The starting design is a 94-residue minibinder that rests its first and third helices against a mostly loop-covered face of its target, a YjjW-family glycine radical enzyme activase from Bacillota (possibly one domain of it). All structures and outcomes here are computed predictions, not laboratory measurements.

Target sequence: MLKAPINKIIDHSLVDGIGNRSAIFFQGCNISCKYCHNPETQKLCNHCQFCVAKCPVGALMVVEGQVAWDSWACIKCDTCIHVCPNDSSPKVTEMTVDEVFDRIAKNLPFIRGITVSGGECSLYTPFLQELFGKCKSIGITCLMDCNGTIPLWNNPVMEVCDGIMLDVKAWSDQCFRNLTGADNEVVKQNLRQLSNRNKLEELRIVCLEDYVDAEDTIKGIADYVSEQTRENVLLKLIRFRHFGVKGELKEAASPTYEYMEKLKQIALENGFGNVRIV

Starting binder sequence: DDDEDDFKEILKEVQELIDDFEDFMEDFLDRRNSDDLEDLYEELIEQFEELLQDFEKREQKLSSKSSKKLKAIEKIIRDIVDDYEEQLRRILRR

Predicted starting complex, target first:
């Protein structure tokens, strides 16, 4: 039975895709985005043990050199996350597909589906393929919230995935590398290919003047996706907020609403039919 | 039996309130700072709380078998309310 590291499950979410959905957050990411809102999901625990003595209730322990978490004893204070020097968390559960499925099935009939997210859920596509197959057999939909840096368009998971919520973090290679440490060629390939396969549920740009080439990103997306995608996809222009962000952008100011409205107008002029500032 | 018809009605009431929250959230994210939205949020939370109070009264009238089913539904509703309140609290922070 396949297992994956689960950071958390939100049983009922109104903000992780269309409708009321269960949201599953995986641990681990393949990039290091400067504006990451959940930096504790970026790295798998390296078992340095620094957090163990910091837990005020003794919910963390060492078993054979590995940090182990007693979720029953945990008071959810997040002290361990705040002191972690590795952009990680000890509060992670290795779960099987059946364990995740059984958890979300208890939320029926009130959920429309599930959304998988986290650090980067596309690191776990064999797990997701099996999970999504079970979800489809009971008639609920499956969405993936992805950074786009891993090829998806030909991955077998797409046979059972209902849609991708795709981050397009910047457009120029230099800007994308400055933000993430990675190249964006795969993101552009995912844009084109997922558009052609009608798999784009939502597109998102975090907008931060001087750090994200948001106007070029809007225009670049418009050039890469079909006219049908431009008319129908939800394009979210996310006003950057520093809460939860670490490092050099921790104190960066949010763009003005006037700037965000300018970007929305540019998106409309480039053929996007459904543009939302969030 | 009569209890099963009652459960179907309860499930419909819960689903209708979830649908109202979905509509509220879409309007809230689109408009943001409308005074009407805060009042609507408080009204929707009140409707959930009234439903939970009604569940307590219904439990007193049910067979022990039906009481187990109602308690399971009650737990789901409390989880929904907790999750929605947490999500809205996070969105309302600056």
């Amino acid at each position: 039975m396949l297992k994956a590291p689960i950071n958390k499950i939100i049983d009922h979410s109104l903000v992780d895709g269309i409708g009321n959905r269960s949201a599953i957050f995986f641990q681990g990411c393949n990039i290091s985005c400067k504006y990451c809102h959940n930096p504790e999901t970026q790295k798998l625990c390296n078992h340095c043990q620094f957090c163990v003595a910091k837990c005020p209730v003794g919910a963390l322990m060492v078993v054979e050199g590995q940090v182990a978490w007693d979720s029953w004893a945990c008071i959810k204070c997040d002290t361990c996350i705040h002191v972690c020097p590795n952009d990680s968390s000890p509060k992670v559960t290795e779960m099987t597909v059946d364990e995740v499925f059984d958890r979300i099935a208890k939320n029926l009939p009130f959920i429309r589906g599930i959304t998988v997210s986290g650090g980067e859920c596309s690191l776990y596509t064999p797990f997701l393929q099996e999970l999504f197959g079970k979800c489809k057999s009971i008639g609920i939909t499956c969405l993936m919230d992805c950074n786009g840096t891993i090829p998806l368009w030909n991955n077998p998971v797409m046979e059972v995935c209902d849609g991708i919520m795709l981050d397009v973090k910047a457009w120029s290679d230099q800007c994308f590398r400055n933000l993430t440490g990675a190249d964006n060629e795969v993101v552009k390939q995912n844009l084109r290919q997922l558009s052609n396969r009608n798999k784009l549920e939502e597109l998102r740009i975090v907008c931060l003047e001087d750090y994200v080439d948001a106007e070029d990103t809007i225009k670049g997306i418009a050039d890469y996706v079909s006219e049908q995608t431009r008319e129908n996809v939800l394009l979210k222009l996310i006003r950057f907020r520093h809460f939860g962000v670490k490092g050099e952008l921790k104190e960066a100011a949010s763009p003005t609403y006037e700037y965000m409205e300018k970007l929305k107008q540019i998106a409309l002029e480039n053929g996007f039919g459904n543009v939302r500032i969030v | 039996d009569d209890d099963e018809d009652d459960f179907k009605e309860i499930l419909k009431e819960v689903q209708e309130l979830i649908d109202d929250f979905e509509d509220f959230m879409e309007d809230f994210l689109d408009r943001r700072n409308s005074d009407d939205l805060e009042d609507l949020y408080e009204e929707l939370i009140e409707q959930f709380e009234e439903l939970l109070q009604d569940f307590e009264k219904r439990e007193q009238k049910l067979s022990s078998k039906s009481s187990k089913k109602l308690k399971a539904i009650e737990k789901i509703i409390r989880d929904i309310v907790d999750d929605y309140e947490e999500q809205l609290r996070r969105i309302l922070r600056r």

The binder's Leu11, Val14, Ile18 and Ile76 gather around target Phe110. Further along helix 1, Phe21 and Met25 meet target Leu14, while Glu22 and Glu26 form salt bridges with target Arg112 and Arg276, respectively. On helix 3, Ile80, Asp83, Tyr84 and Gln87 line the target loop from His12 to Val15. The binder's terminal Arg94 lies against target Phe243.

Q: Does p.Ile76His + p.Ile80Val + p.Asp83Tyr + p.Arg94Ile improve predicted binding?

A: No, it makes it far worse, and the starting design remains the current lead. No reliable pose emerges. The original residues touch target Phe110, His12 and Phe243, with Asp83 hydrogen-bonding to the His12 backbone, so any of these replacements could be responsible.

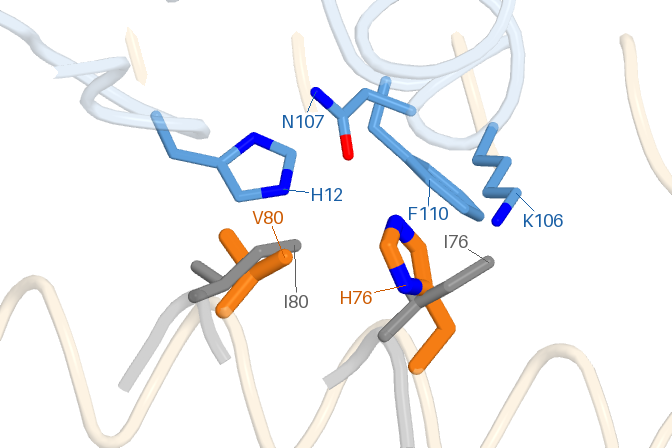
Replacements p.Ile76His + p.Ile80Val, with old side chains gray, new ones orange, and target His12, Lys106, Asn107 and Phe110 blue. These views use one predicted model apiece and draw its polar contacts as dashes; the description keeps to bonds found in a majority of the models.

Q: Does the p.Arg94Gln variant enhance modelled binding?

A: Yes, and it becomes the current lead. Glutamine keeps the contact with target Phe243 and adds target Arg241, while binder Leu11 gains target Pro109. A neutral side chain probably sits more comfortably beside Arg241 than another positive charge.

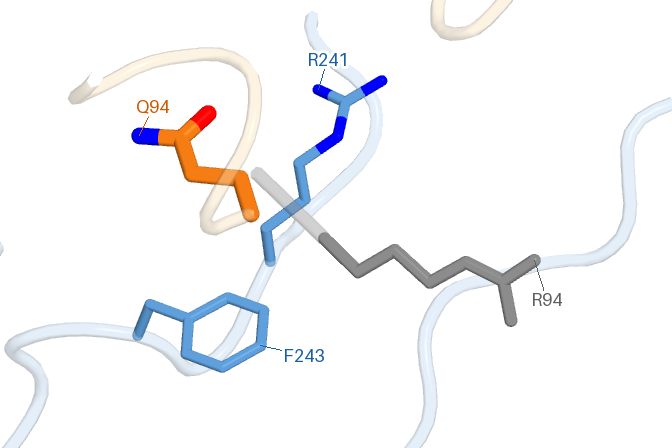
Replacement p.Arg94Gln with target Arg241 and Phe243.

Q: Relative to the current lead, is p.Phe21Leu + p.Glu26Asp + p.Ile76Glu + p.Tyr84Leu predicted to be a tighter or a looser binder?

A: Much looser. Leu21 meets target Leu14 and Asp26 keeps the salt bridge, but Leu84 loses tyrosine's packing against target His12 and its hydrogen bond to target Asn20. Glu76 hydrogen-bonds to His12, yet brings a charge against target Phe110. The latter two replacements are plausible causes, though neither is isolated.

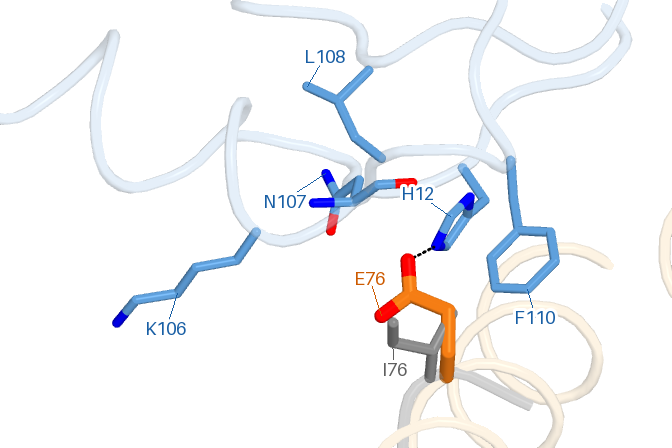
Replacement p.Ile76Glu with target His12, Lys106, Asn107, Leu108 and Phe110.

Q: How does p.Val14Ile compare with the current lead?

A: It is predicted to underperform. Either side chain reaches target Phe110, but binder Leu11 loses target Pro109 and binder Gln94 loses target Phe243. The extra bulk may nudge the binder's seating.

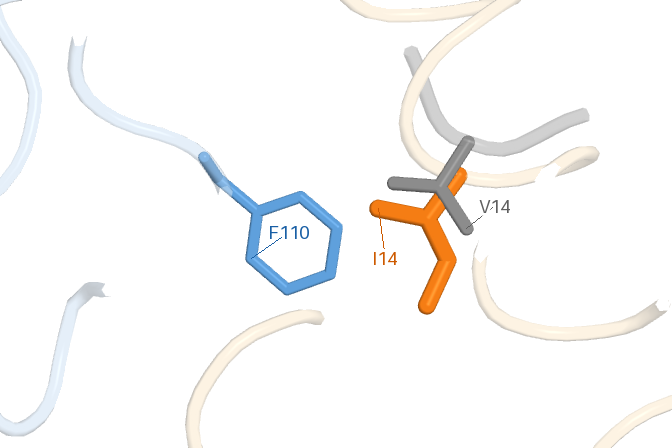
Replacement p.Val14Ile with target Phe110.

Q: Is p.Ile18Leu + p.Ile76Tyr + p.Tyr84His + p.Arg93Val harmful or helpful to the modelled complex?

A: Very harmful, and the binder cannot be placed with confidence. Ile18 and Ile76 normally flank target Phe110, and Tyr84 bonds to target Asn20. Disturbing both patches together may be the problem.

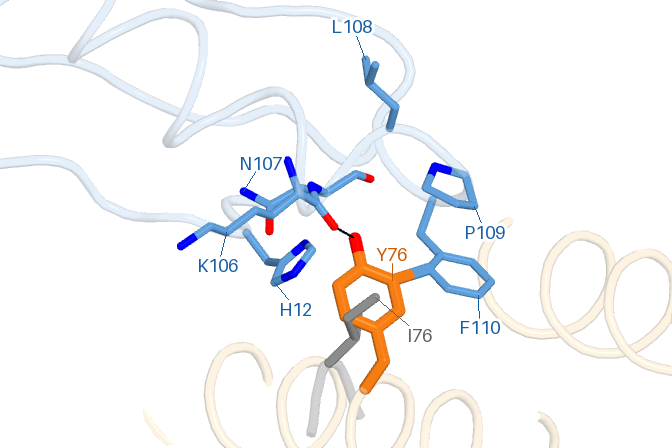
Replacement p.Ile76Tyr with target His12 and Lys106 through Phe110.

Q: Does p.Arg93Leu improve predicted binding?

A: No, it is roughly neutral, so Arg93 stays. At the end of helix 3, leucine rests against target Phe243, which arginine only grazes, but the closer contact brings no evident benefit.

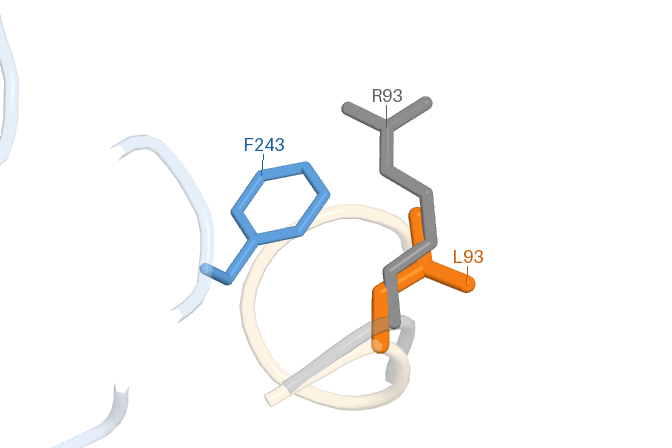
Replacement p.Arg93Leu with target Phe243.

Q: Does the p.Val14Phe + p.Gln15Met + p.Ile80Gln + p.Gln94Val variant enhance computed binding?

A: No, it sharply reduces it, leaving no trustworthy pose to inspect. Phenylalanine may crowd target Phe110 from a position where even isoleucine does poorly. However, the design also replaces Ile80, beside target His12, and the beneficial Gln94.

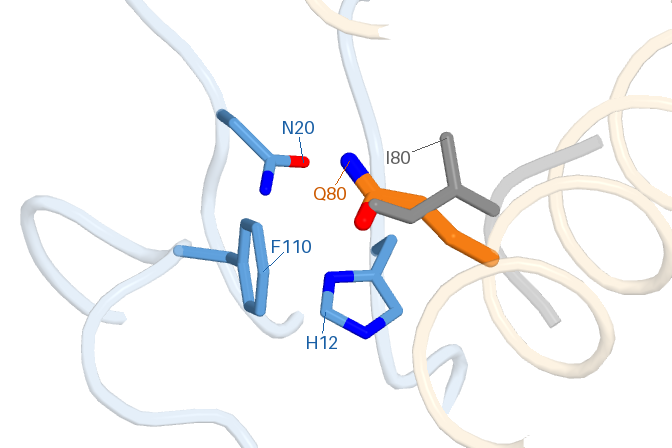
Replacement p.Ile80Gln with target His12, Asn20 and Phe110.

Q: Is p.Ile18Asp + p.Glu22Lys + p.Asp83Gly + p.Gln87Ser expected to bind more tightly or more loosely than the current lead?

A: Far more loosely. Asp18 only skims target Asn20 and Phe110, and Lys22 forfeits the salt bridge to target Arg112. Gly83 and Ser87 lose their hydrogen bonds to the target's His12 backbone, although serine keeps the one to Leu14. Glycine may also destabilize helix 3.

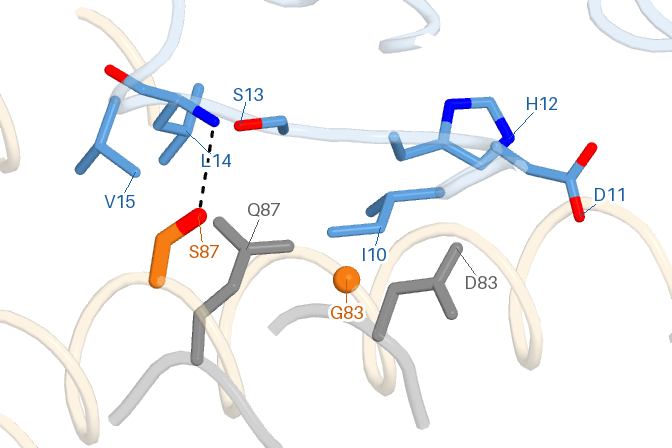
Replacements p.Gln87Ser + p.Asp83Gly with target Ile10 through Val15.

Q: How does p.Ile73Val fare against the current lead?

A: It is predicted to do worse. Ile73, on helix 3, just brushes target Phe110, while the shorter valine makes no lasting contact. Binder Leu11 loses target Pro109, and target Leu14 trades binder Glu22 for Phe21. Even a marginal residue may help position its neighbours.

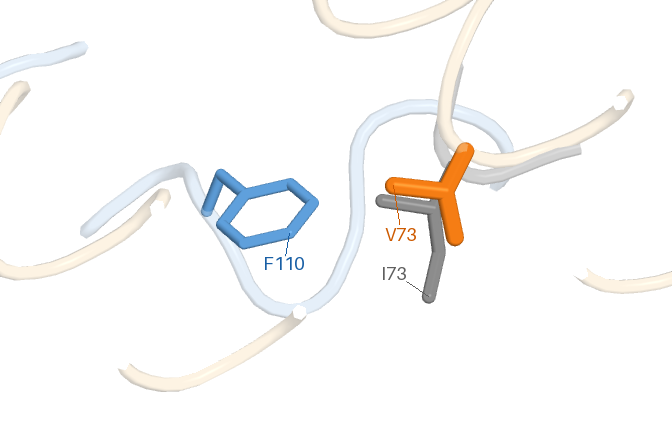
Replacement p.Ile73Val with target Phe110.

Q: Is p.Val14Ile + p.Ile18Asp + p.Phe21Val + p.Arg90Met harmful or helpful to the predicted complex?

A: Very harmful. The binder shifts, its positions 11, 14 and 18 leave target Phe110, and its Phe48 and Ile80 meet that ring instead. Val21 and Met90 find no consistent partner. A charged Asp18 in a hydrophobic cluster is a likely contributor, though it is never tested alone.

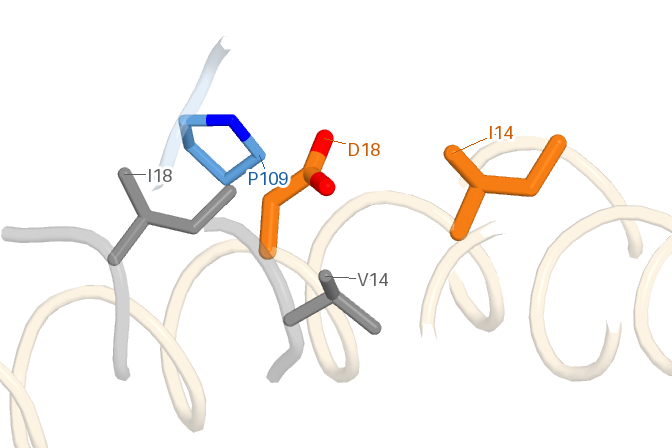
Replacements p.Ile18Asp + p.Val14Ile with target Pro109, the old binder overlaid on the new pose.

Q: Does p.Tyr84Arg improve modelled binding?

A: No, it makes it far worse, with no dependable pose. Tyrosine lays its ring against target His12 and Leu14 and hydrogen-bonds to target Asn20. Flexible, charged arginine presumably cannot reproduce that combination.

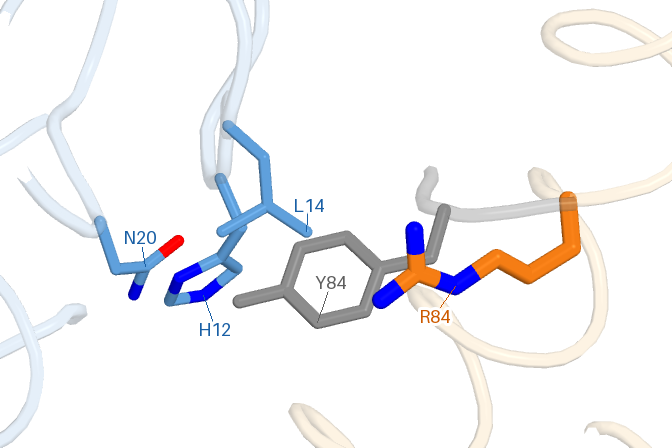
Replacement p.Tyr84Arg overlaid on the earlier pose, with target His12, Leu14 and Asn20.

Q: Does the p.Arg93Trp variant enhance predicted binding?

A: No, it reduces it. Tryptophan loses arginine's light touch on target Phe243, and contacts rearrange elsewhere, with binder Leu11 leaving target Pro109. Since leucine is tolerated here, size or shape seems a likelier cause than lost charge.

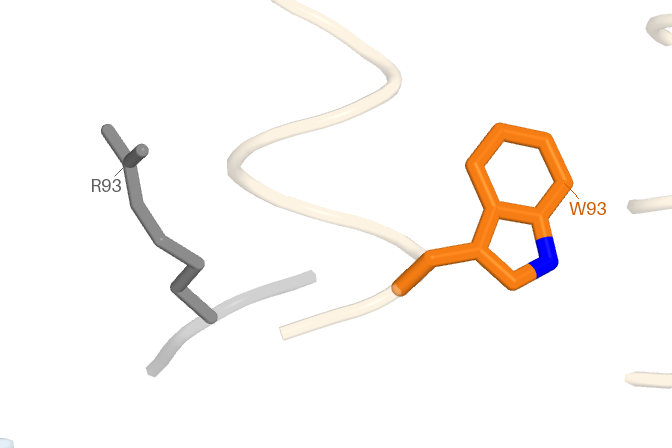
Replacement p.Arg93Trp, with the old binder overlaid on the new pose.

Q: Relative to the current lead, is p.Gln15Asn + p.Glu26Arg + p.Asp79Asn + p.Ile80Met predicted to be tighter or looser?

A: Tighter, and it becomes the current lead. Met80 keeps the packing against target His12, Asn79 loses a faint contact there, and Asn15 grazes target Phe110. Binder Ile73 now settles against Phe110, and binder Asp83 reaches target Ile10. Glu22 moves its backbone hydrogen bond from target Asn20 to Gly19. Both the Glu22 and former Glu26 salt bridges disappear, so better packing may outweigh them, but no single replacement can be credited.

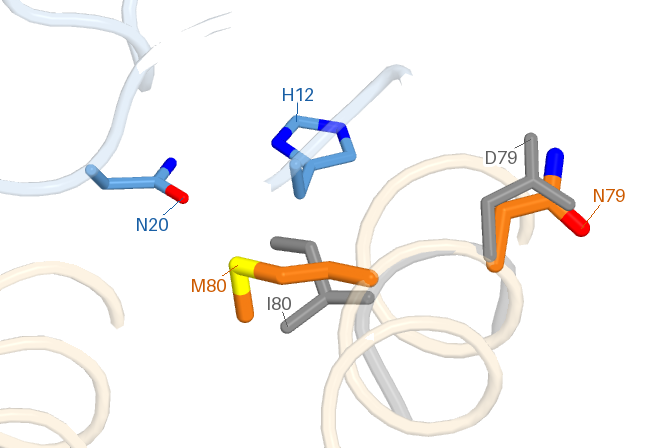
Replacements p.Ile80Met + p.Asp79Asn with target His12 and Asn20.

Q: How does p.Glu22Asp compare with the current lead?

A: It is predicted to roughly match it, and Glu22 stays. The shorter aspartate still touches target Leu14 but loses the packing and hydrogen bond at target Gly19, suggesting that these contribute little.

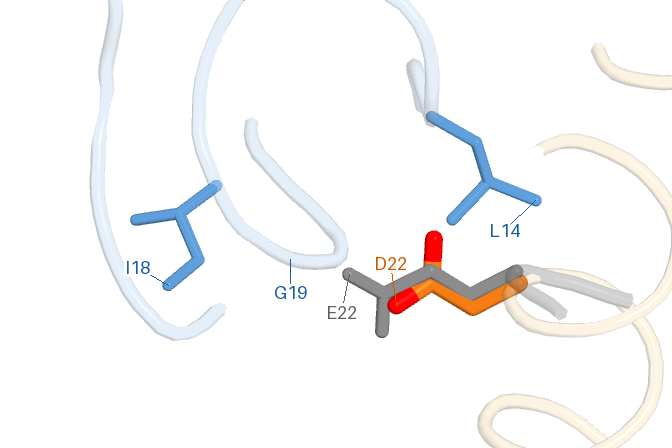
Replacement p.Glu22Asp with target Leu14, Ile18 and Gly19.

Q: Is p.Phe21Leu + p.Glu22Gln + p.Arg93Trp + p.Gln94Glu harmful or helpful to the computed complex?

A: Very harmful. Leu21 skims target Leu14 as before, but Gln22 loses the hydrogen bond to target Gly19, Trp93 leaves target Phe243, and Glu94 leaves target Arg241 despite their opposite charges. Trp93, unfavorable alone, probably shares the blame.

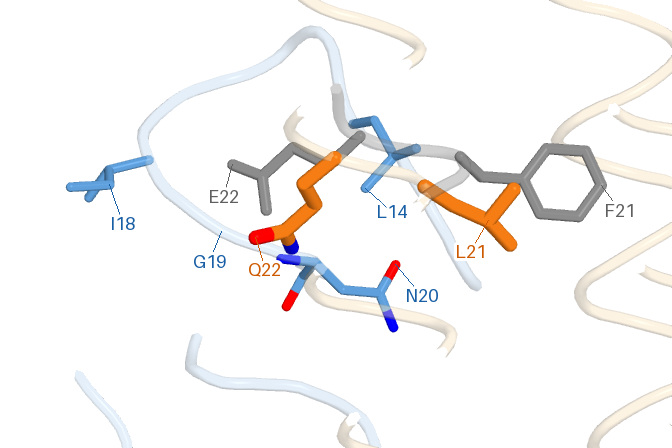
Replacements p.Glu22Gln + p.Phe21Leu with target Leu14, Ile18, Gly19 and Asn20.

Q: Does p.Phe21Trp + p.Met80Tyr + p.Asp83Thr + p.Arg90Tyr improve predicted binding?

A: No, it makes it far worse, and the pose is uncertain. Removing like charges near target Asp11 and Lys8 might seem useful, but binder Asp83 also hydrogen-bonds to the target backbone at Asp11 and His12. Losing those bonds, or crowding the loop with large rings, could explain the result.

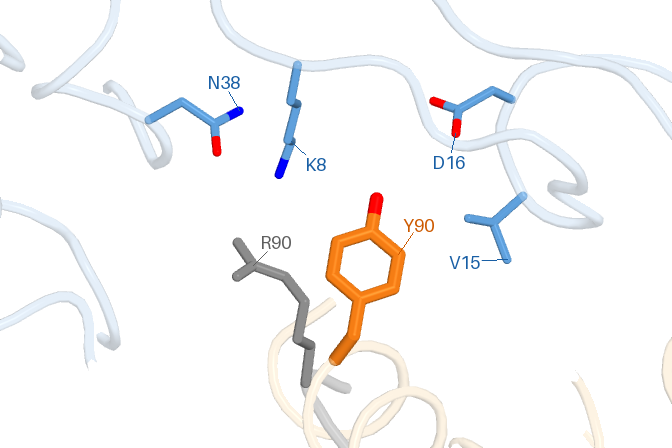
Replacement p.Arg90Tyr overlaid on the earlier pose, with target Lys8, Val15, Asp16 and Asn38.

Q: Does the p.Ile76Leu variant enhance modelled binding?

A: No, it is essentially unaltered, so Ile76 stays. Leucine preserves the contact with target Phe110, although binder Leu11 loses target Pro109. A similarly sized hydrophobic side chain apparently suffices.

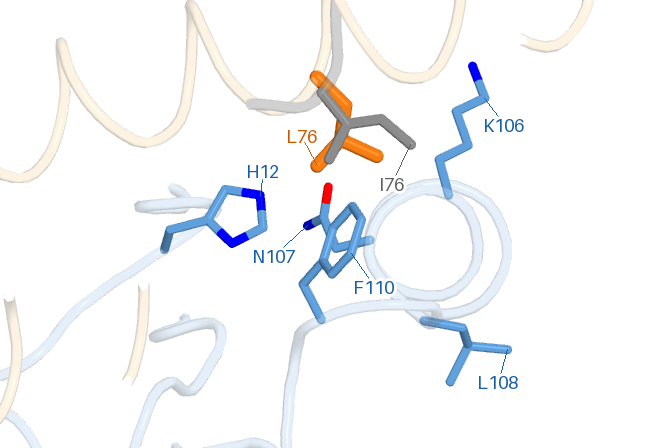
Replacement p.Ile76Leu with target His12, Lys106, Asn107, Leu108 and Phe110.

The best design overall carries p.Gln15Asn + p.Glu26Arg + p.Asp79Asn + p.Ile80Met + p.Arg94Gln and is predicted to bind far better than the start. In its confidently modelled interface, binder Asp30 supplies the salt bridge to target Arg276.

Final binder sequence: DDDEDDFKEILKEVNELIDDFEDFMRDFLDRRNSDDLEDLYEELIEQFEELLQDFEKREQKLSSKSSKKLKAIEKIIRNMVDDYEEQLRRILRQ

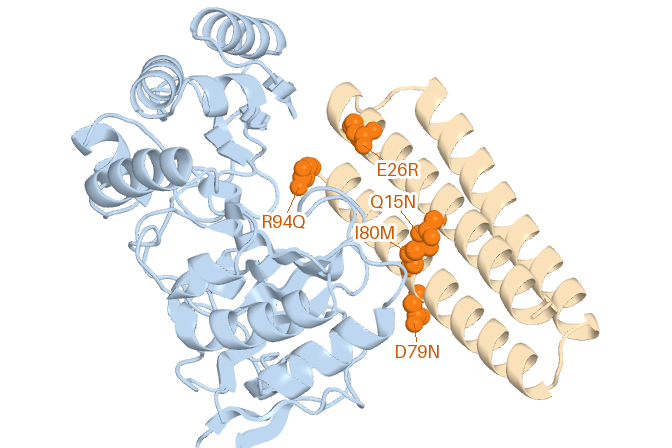
The final complex, with the target pale blue, the binder pale orange, and side chains that differ from the start as orange spheres.

The predictions favor a binder that surrounds target Phe110 with well-fitted aliphatic side chains: Leu11, Val14, Ile18, Ile73, and isoleucine or leucine at 76. Along the target's His12 to Val15 loop, they favor Tyr84, with both its ring and its hydrogen bond, supported by hydrophobic Met25 and Met80 and by polar Asp83 and Gln87 bonding to the target backbone. Near target Arg241, neutral glutamine at binder position 94 does better than arginine, while position 22 accepts either acidic residue.

They disfavor enlarging binder Val14, shortening Ile73, and placing arginine at 84 or tryptophan at 93. Charges beside target Phe110 and added bulky rings along the loop also look best avoided, although that evidence comes only from combined replacements.